The target is region 4 of a sigma-70 factor from an unclassified Butyrivibrio. In bacterial sigma factors, this region typically recognizes the −35 element of promoter DNA.

Target sequence: MITGAKTISKYRDFSNKKRVDFILKNYGSIGEYIRSYEEILCDDILEQRAIERRIDKGDTGVRVQTSEKSDPTAMVAVDRVTLEERFSLDNDSDSFMCRDFEINRDARTLKIMKRDFKYVVHAMNMLSQHDRCALGEVLCHEKTLDTIAEEKGIQYESAKMYIYRNRLKVRTLALEFIESACAC

The starting design is a minibinder of 65 residues: GLTTDEREELAMDAYEASMAALQVLAREEGLSPEELQRRREAIEQAFDDRMAQIEEEADEEEEQQ

Predicted structure:
């Protein structure tokens, strides 16, 4: 199972081809990774924004200048909903989250990973329903090649090549989508 | 040079050809079940090794770019 901030750093340095291979190797778990790490980044961004607001209010930092007219808990909750909405958008025009360079960089990389995963899913959808289901079940470790062979009434080696060739089709299509988006 | 995809496709073709040839050999020479299984396992291992090698080659090519 993929976890942690090291994964984002590695992903940033991958070529597009290696990114697609990474997504396919982790097809069953990458969606959960993206959701989990997005929550971590949202927490980090909100903490950083709170620090930035304290600095901007001035040199005394601890003085309560705002009266009782705003609820800090309600403001943080609205901030989080807004931030979660920005992470759900497919565009990458919105790169500034806070003043911390590393947090912004990781947030941008996570949005790219979400977009790339969407393109792999689109490539999967270009397969026929039968091919998509068989490949998806194997990529998610829901079925073995032996089970695929039994269901199709074919030899194990034929099922193996059937899956490998469909994975290659998906890789080719996903790369075309990703590279077209990067060229713009 | 061959692309990574082309190298993988050639490996898949070689695997299928090797398995087809083994079936013919088993029929014509009357291989024991044990010899047939041993040869199947060798072909499976050779394919897995080749695919791992292709992945390693692709990683090395990216590092040089």
């Amino acid at each position: 199972m993929i976890t942690g901030a090291k994964t984002i750093s590695k992903y940033r340095d991958f070529s597009n081809k290696k990114r697609v291979d990474f997504i396919l190797k982790n097809y069953g778990s990458i969606g959960e990774y993206i959701r989990s790490y997005e929550e971590i980044l949202c927490d980090d961004i909100l903490e950083q924004r709170a620090i930035e607001r304290r600095i901007d209010k001035g040199d005394t930092g601890v003085r309560v200048q705002t009266s009782e007219k705003s609820d800090p808990t309600a403001m943080v909750a609205v901030d989080r909903v807004t931030l979660e909405e920005r992470f759900s958008l497919d565009n990458d025009s919105d790169s500034f989250m806070c003043r911390d360079f590393e947090i912004n960089r990781d947030a941008r990389t996570l949005k790219i990973m979400k977009r790339d995963f969407k393109y792999v899913v689109h490539a999967m959808n270009m397969l026929s329903q039968h091919d998509r289901c068989a490949l998806g079940e194997v990529l998610c470790h829901e079925k073995t090649l032996d089970t695929i062979a039994e269901e199709k009434g074919i030899q194990y080696e034929s099922a193996k090549m059937y899956i490998y060739r469909n994975r290659l089709k998906v890789r080719t299509l996903a790369l075309e989508f990703i590279e077209s988006a990067c060229a713009c | 040079g061959l692309t990574t995809d082309e190298r993988e496709e050639l490996a898949m073709d070689a695997y299928e050809a090797s398995m087809a040839a083994l079936q013919v050999l088993a029929r014509e020479e009357g291989l024991s079940p044990e010899e047939l299984q041993r040869r199947r396992e060798a072909i499976e291992q050779a394919f897995d090794d080749r695919m791992a090698q292709i992945e390693e080659e692709a990683d090395e090519e990216e590092e040089q770019q």

The site is mostly helical and rich in positive charge. One target helix presents Glu157, Lys160, Met161, Tyr164, Arg165, Leu168, Arg171 and Thr172, interspersing nonpolar side chains with polar and charged ones, while Ser15, Lys17, Lys18 and Lys25 contribute from nearer the N-terminus. The binder meets this surface with two helices. All contacts and effects described here are computed from predicted structures and an assessment of their interfaces, rather than measured. Each candidate carries one swap and is compared with the working design, meaning the best design so far, which is initially the starting sequence.

The first candidate has histidine in place of Tyr15, on the binder's first helix, and is predicted to be strongly deleterious. The tyrosine lies against target Glu157 and Met161, whereas the histidine variant cannot be placed on the target with confidence. Histidine is aromatic but smaller and more polar, so it may cover the methionine and the carbon stem of the glutamate less well. The working design keeps tyrosine.

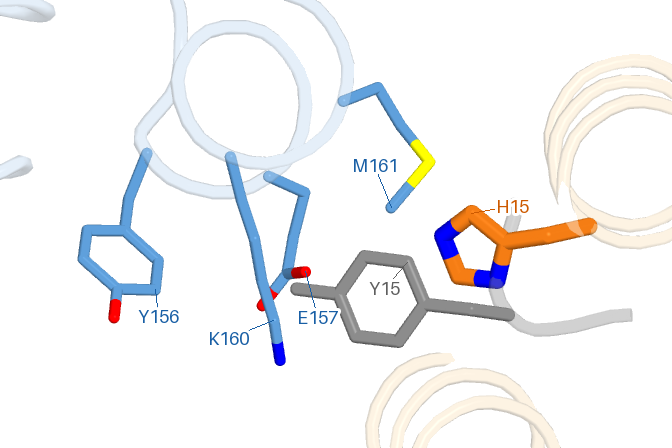
Histidine in place of binder Tyr15, with the old side chain in gray, the new one in orange, and target Tyr156, Glu157, Lys160 and Met161 in blue. Here and below, any dashes link polar atoms that lie close in one sampled model; the description keeps to bonds found in a majority of the models.

Valine in place of Asp5, near the start of the binder's first helix, is predicted to be neutral. The aspartate touches target Leu168, forms a salt bridge with Arg171 and hydrogen-bonds to Thr172; valine retains only the leucine contact. Elsewhere, binder Glu8 takes over from Glu9 against Leu168, and the salt bridges from binder Asp48 and Glu55 to target Lys160 and Lys25, respectively, disappear. Nonpolar packing by valine may offset these losses, or the lost interactions may contribute little. The swap is not carried forward.

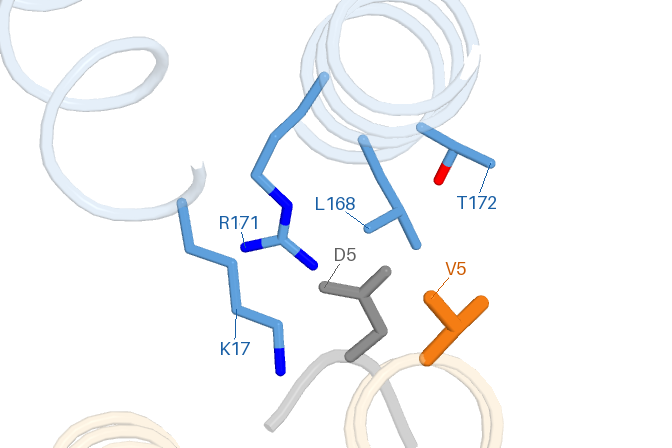
Valine in place of binder Asp5, shown with target Lys17, Leu168, Arg171 and Thr172.

Tyrosine in place of binder Met12 is expected to reduce affinity sharply. From the first helix, the methionine nestles among target Met161, Tyr164 and Arg165, but with tyrosine no reliable bound arrangement emerges. A flexible, unbranched side chain can adapt to the space between these residues, and a rigid ring with a polar tip probably cannot. Met12 stays.

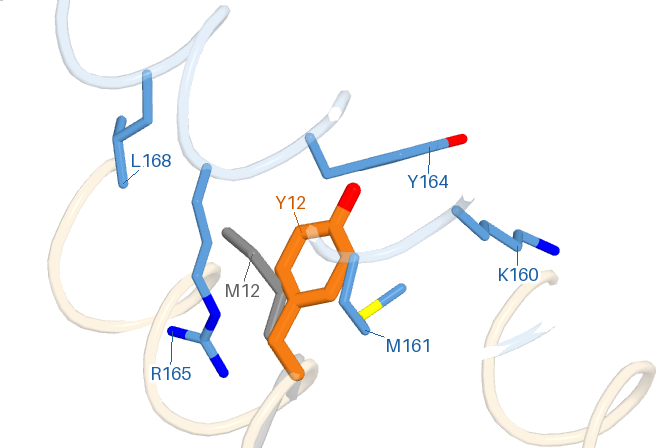
Tyrosine in place of binder Met12, overlaid on the earlier design's pose, with target Lys160, Met161, Tyr164, Arg165 and Leu168.

On the binder's second helix, valine in place of Phe47 is computed to be highly unfavorable. The phenyl ring spans target Lys160, Met161 and Tyr164, sharing part of the surface that binder Met12 covers. The valine variant has no dependable placement on the target. Valine is also hydrophobic, but it is probably too short to fill this space, and its branching near the backbone is less suited to a helix. The working design is unchanged.

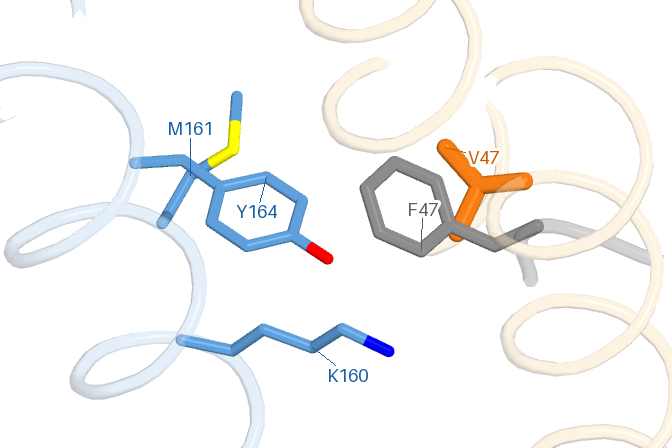
Valine in place of binder Phe47, beside target Lys160, Met161 and Tyr164.

Aspartate in place of Glu44, also on the binder's second helix, is expected to enhance affinity. Both acids form a salt bridge with target Lys160, and the only contact reported lost elsewhere is that of binder Glu62 with target Lys18. The contacts therefore do not explain the gain. One possibility is that aspartate, shorter by a methylene group, gives up less freedom of motion when it pairs with the lysine. This candidate becomes the working design.

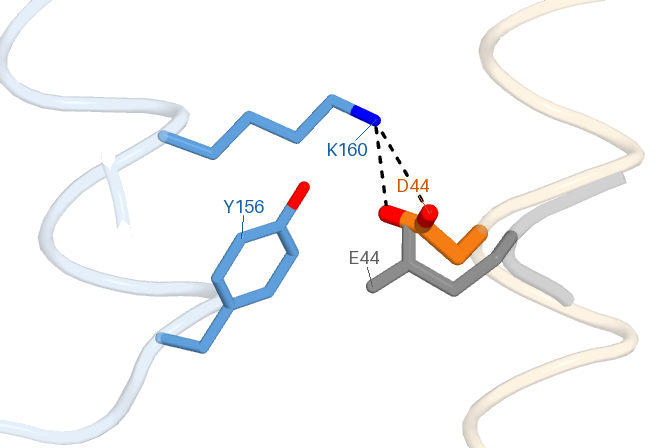
Aspartate in place of binder Glu44, shown with target Tyr156 and Lys160.

A candidate with lysine in place of binder Tyr15 is predicted to be strongly deleterious. Lysine could in principle pair with target Glu157, but the swap removes the ring that rests on Glu157 and Met161, and the binder's position becomes uncertain. A complementary charge appears to be a poor substitute for a broad packing surface here, and the swap is dropped.

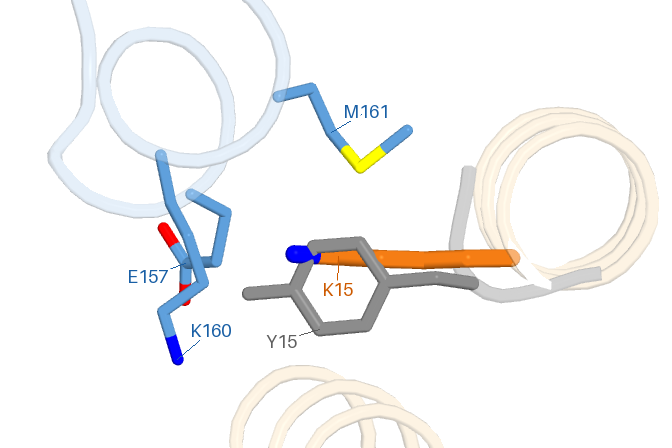
Lysine in place of binder Tyr15, near target Glu157, Lys160 and Met161.

With glutamine in place of binder Asp5, predicted affinity is essentially unchanged. In the current working design, the aspartate contacts target Leu168 and pairs with Arg171. Glutamine exchanges these interactions for a hydrogen bond to Thr172. Together with the valine result, this suggests that a negative charge is dispensable at position 5, perhaps because binder Glu8 also engages Arg171. The working design retains Asp5.

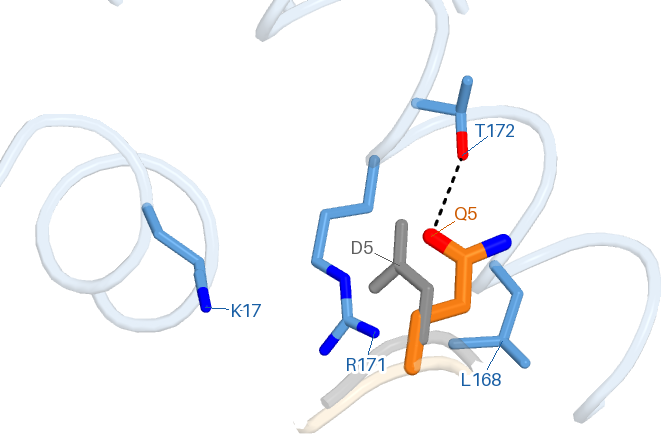
Glutamine in place of binder Asp5, with target Lys17, Leu168, Arg171 and Thr172.

Asparagine in place of binder Tyr15 is computed to be very unfavorable. Where tyrosine covers target Glu157 and Met161, asparagine offers only a short polar amide, and the prediction yields no trustworthy complex. As with histidine and lysine, loss of the large ring is the likely cause, although there are no reliable new contacts to inspect. Tyrosine is kept.

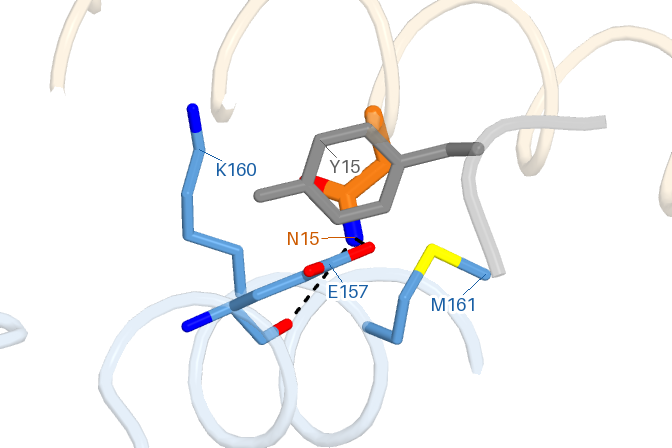
Asparagine in place of binder Tyr15, alongside target Glu157, Lys160 and Met161.

Serine in place of Glu29, at the far end of the binder's first helix, is predicted to be neutral. Neither residue makes a lasting contact with the target, which probably explains why removing the charge and shortening the side chain matter so little. The swap is not adopted.

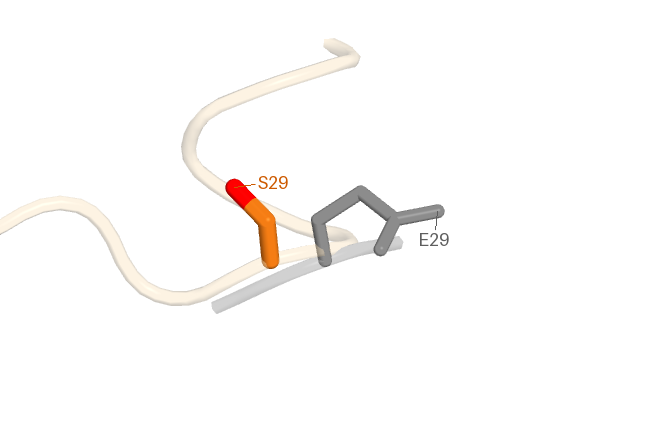
Serine in place of binder Glu29, with no target residue close enough to be drawn.

Histidine in place of binder Asp44 is expected to reduce affinity substantially. The salt bridge to target Lys160 gives way to a hydrogen bond, and the ring settles against target Tyr156. Hydrogen bonds also appear from binder Thr4 to target Lys17 and from binder Asp5 to target Thr172. These additions do not make up the difference, which suggests that a negative charge beside Lys160 is worth more than the extra neutral contacts. Asp44 remains in the working design.

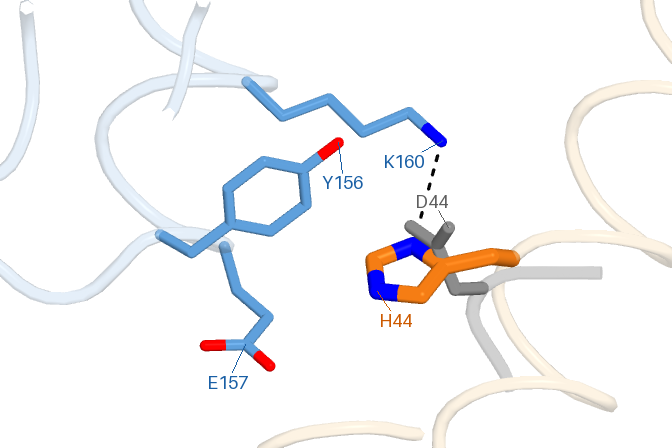
Histidine in place of binder Asp44, shown with target Tyr156, Glu157 and Lys160.

Methionine in place of binder Phe47 is predicted to be highly deleterious. It still reaches target Met161 and Tyr164 but loses the ring's contact with Lys160. Along the binder's first helix, Met12 gains contact with target Leu168, while Thr4 and Asp5 no longer rest against target Lys17 and Leu168, respectively. Since valine also fares poorly, hydrophobic character alone seems insufficient, and the breadth and flatness of the phenyl ring probably matter. Phe47 is retained.

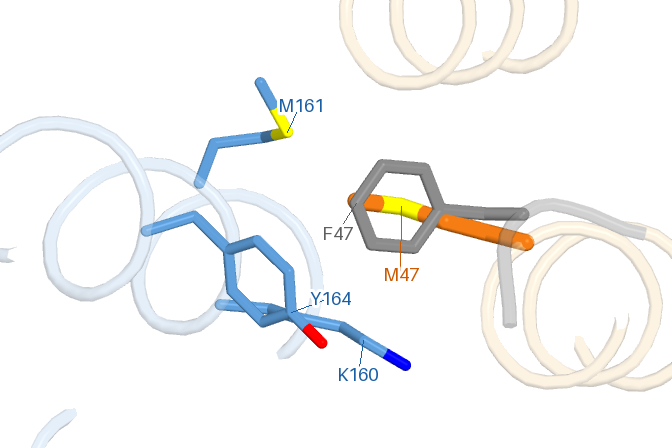
Methionine in place of binder Phe47, with target Lys160, Met161 and Tyr164.

Aspartate in place of Glu16, on the binder's first helix, is predicted to be beneficial. The shorter acid preserves the salt bridge with target Arg165 and gives up contact with Met161. At the same time, binder Met12 extends its packing to target Leu168, and binder Asp5 recovers its hydrogen bond to Thr172. A shorter link to the arginine may let the helix seat more comfortably, though each of these added contacts also occurs in an unfavorable candidate and need not be the cause. The swap joins Asp44 in the working design.

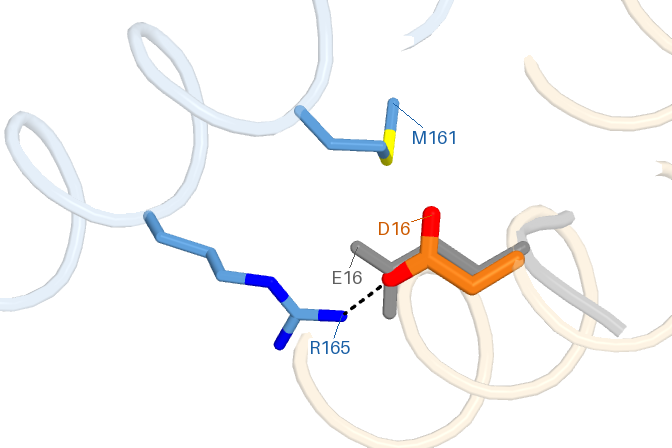
Aspartate in place of binder Glu16, beside target Met161 and Arg165.

Valine in place of binder Tyr15 is expected to reduce affinity greatly. Without the tyrosine against target Glu157 and Met161, the binder again lacks a well-defined position. A small hydrophobic residue thus does not rescue what the polar and charged replacements lose, supporting the inference that this position needs a large aromatic surface. The candidate is set aside.

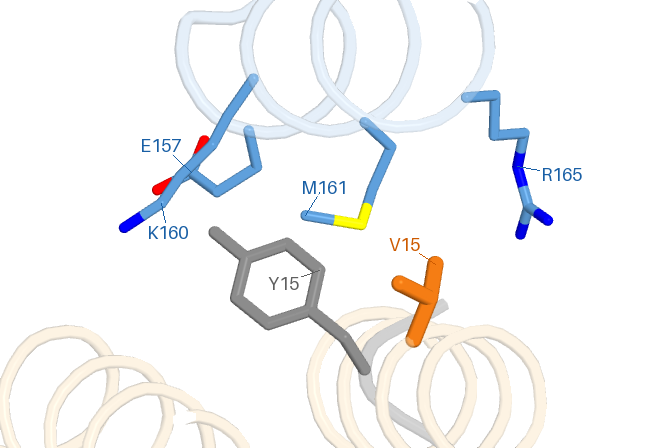
Valine in place of binder Tyr15, overlaid on the earlier design's pose, with target Glu157, Lys160, Met161 and Arg165.

Near the end of the binder's second helix, aspartate in place of Glu62 is computed to be neutral. Either acid hydrogen-bonds to Ser15 in a target loop, so this peripheral contact appears to tolerate both lengths. Shortening an acid is evidently not helpful everywhere, and Glu62 stays.

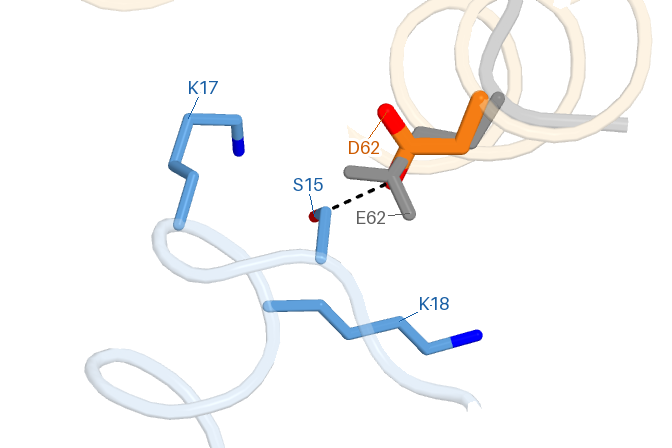
Aspartate in place of binder Glu62, shown with target Ser15, Lys17 and Lys18.

Serine in place of Ala58, on the binder's second helix, is expected to leave affinity about the same. Alanine has no persistent target contact, whereas serine hydrogen-bonds to target Lys17, as binder Thr4 now does too. Such bonds at the edge of an interface may do little more than replace bonds to water. The swap is not carried forward.

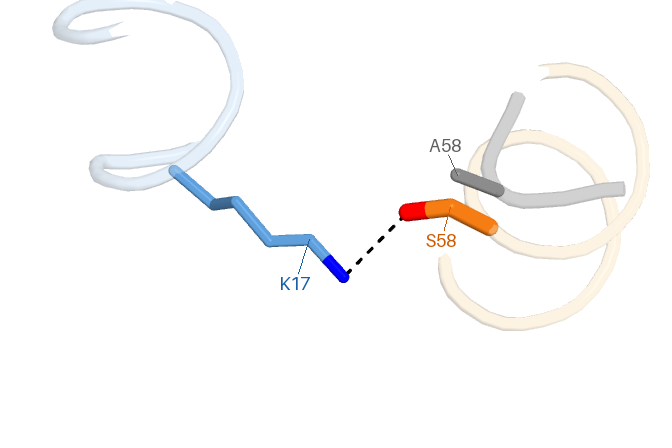
Serine in place of binder Ala58, with target Lys17.

The best design overall has aspartate in place of both Glu16 and Glu44. It is computed to be far more favorable than the starting design, and its interface is predicted with confidence.

Final sequence: GLTTDEREELAMDAYDASMAALQVLAREEGLSPEELQRRREAIDQAFDDRMAQIEEEADEEEEQQ

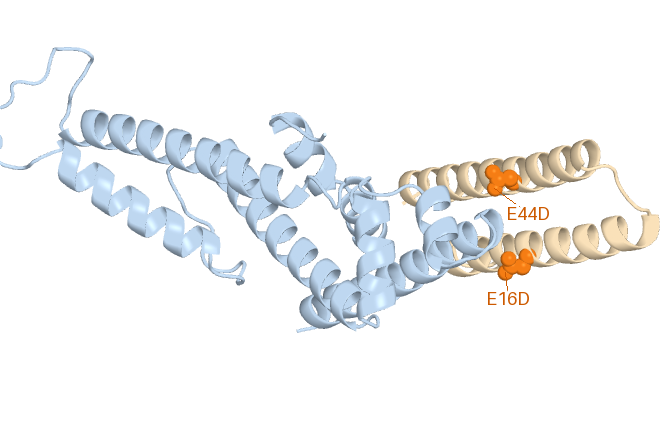
The whole final complex, with the target in pale blue, the binder in pale orange, and the changed side chains, Asp16 and Asp44, as orange spheres.

The predictions favor a binder that covers target Met161, Tyr164 and their neighbors with closely fitting side chains: a flexible methionine at binder position 12 and large aromatic rings at positions 15 and 47, here tyrosine and phenylalanine. Around this core they favor short acids, with binder Asp16 facing target Arg165 and binder Asp44 facing target Lys160. Binder Met19 and Met51 add packing, Arg40 pairs with target Glu157, and Glu8, Asp13, Asp48, Glu55 and Asp59 meet the target's basic residues, although no swap tests their individual contributions.

Binder positions 5, 29, 58 and 62 tolerate the swaps tried, with no predicted gain. The changes to avoid are smaller or nonaromatic residues at positions 15 and 47, a bulky ring at position 12, and loss of the negative charge at position 44, even when the replacement brings new hydrogen bonds.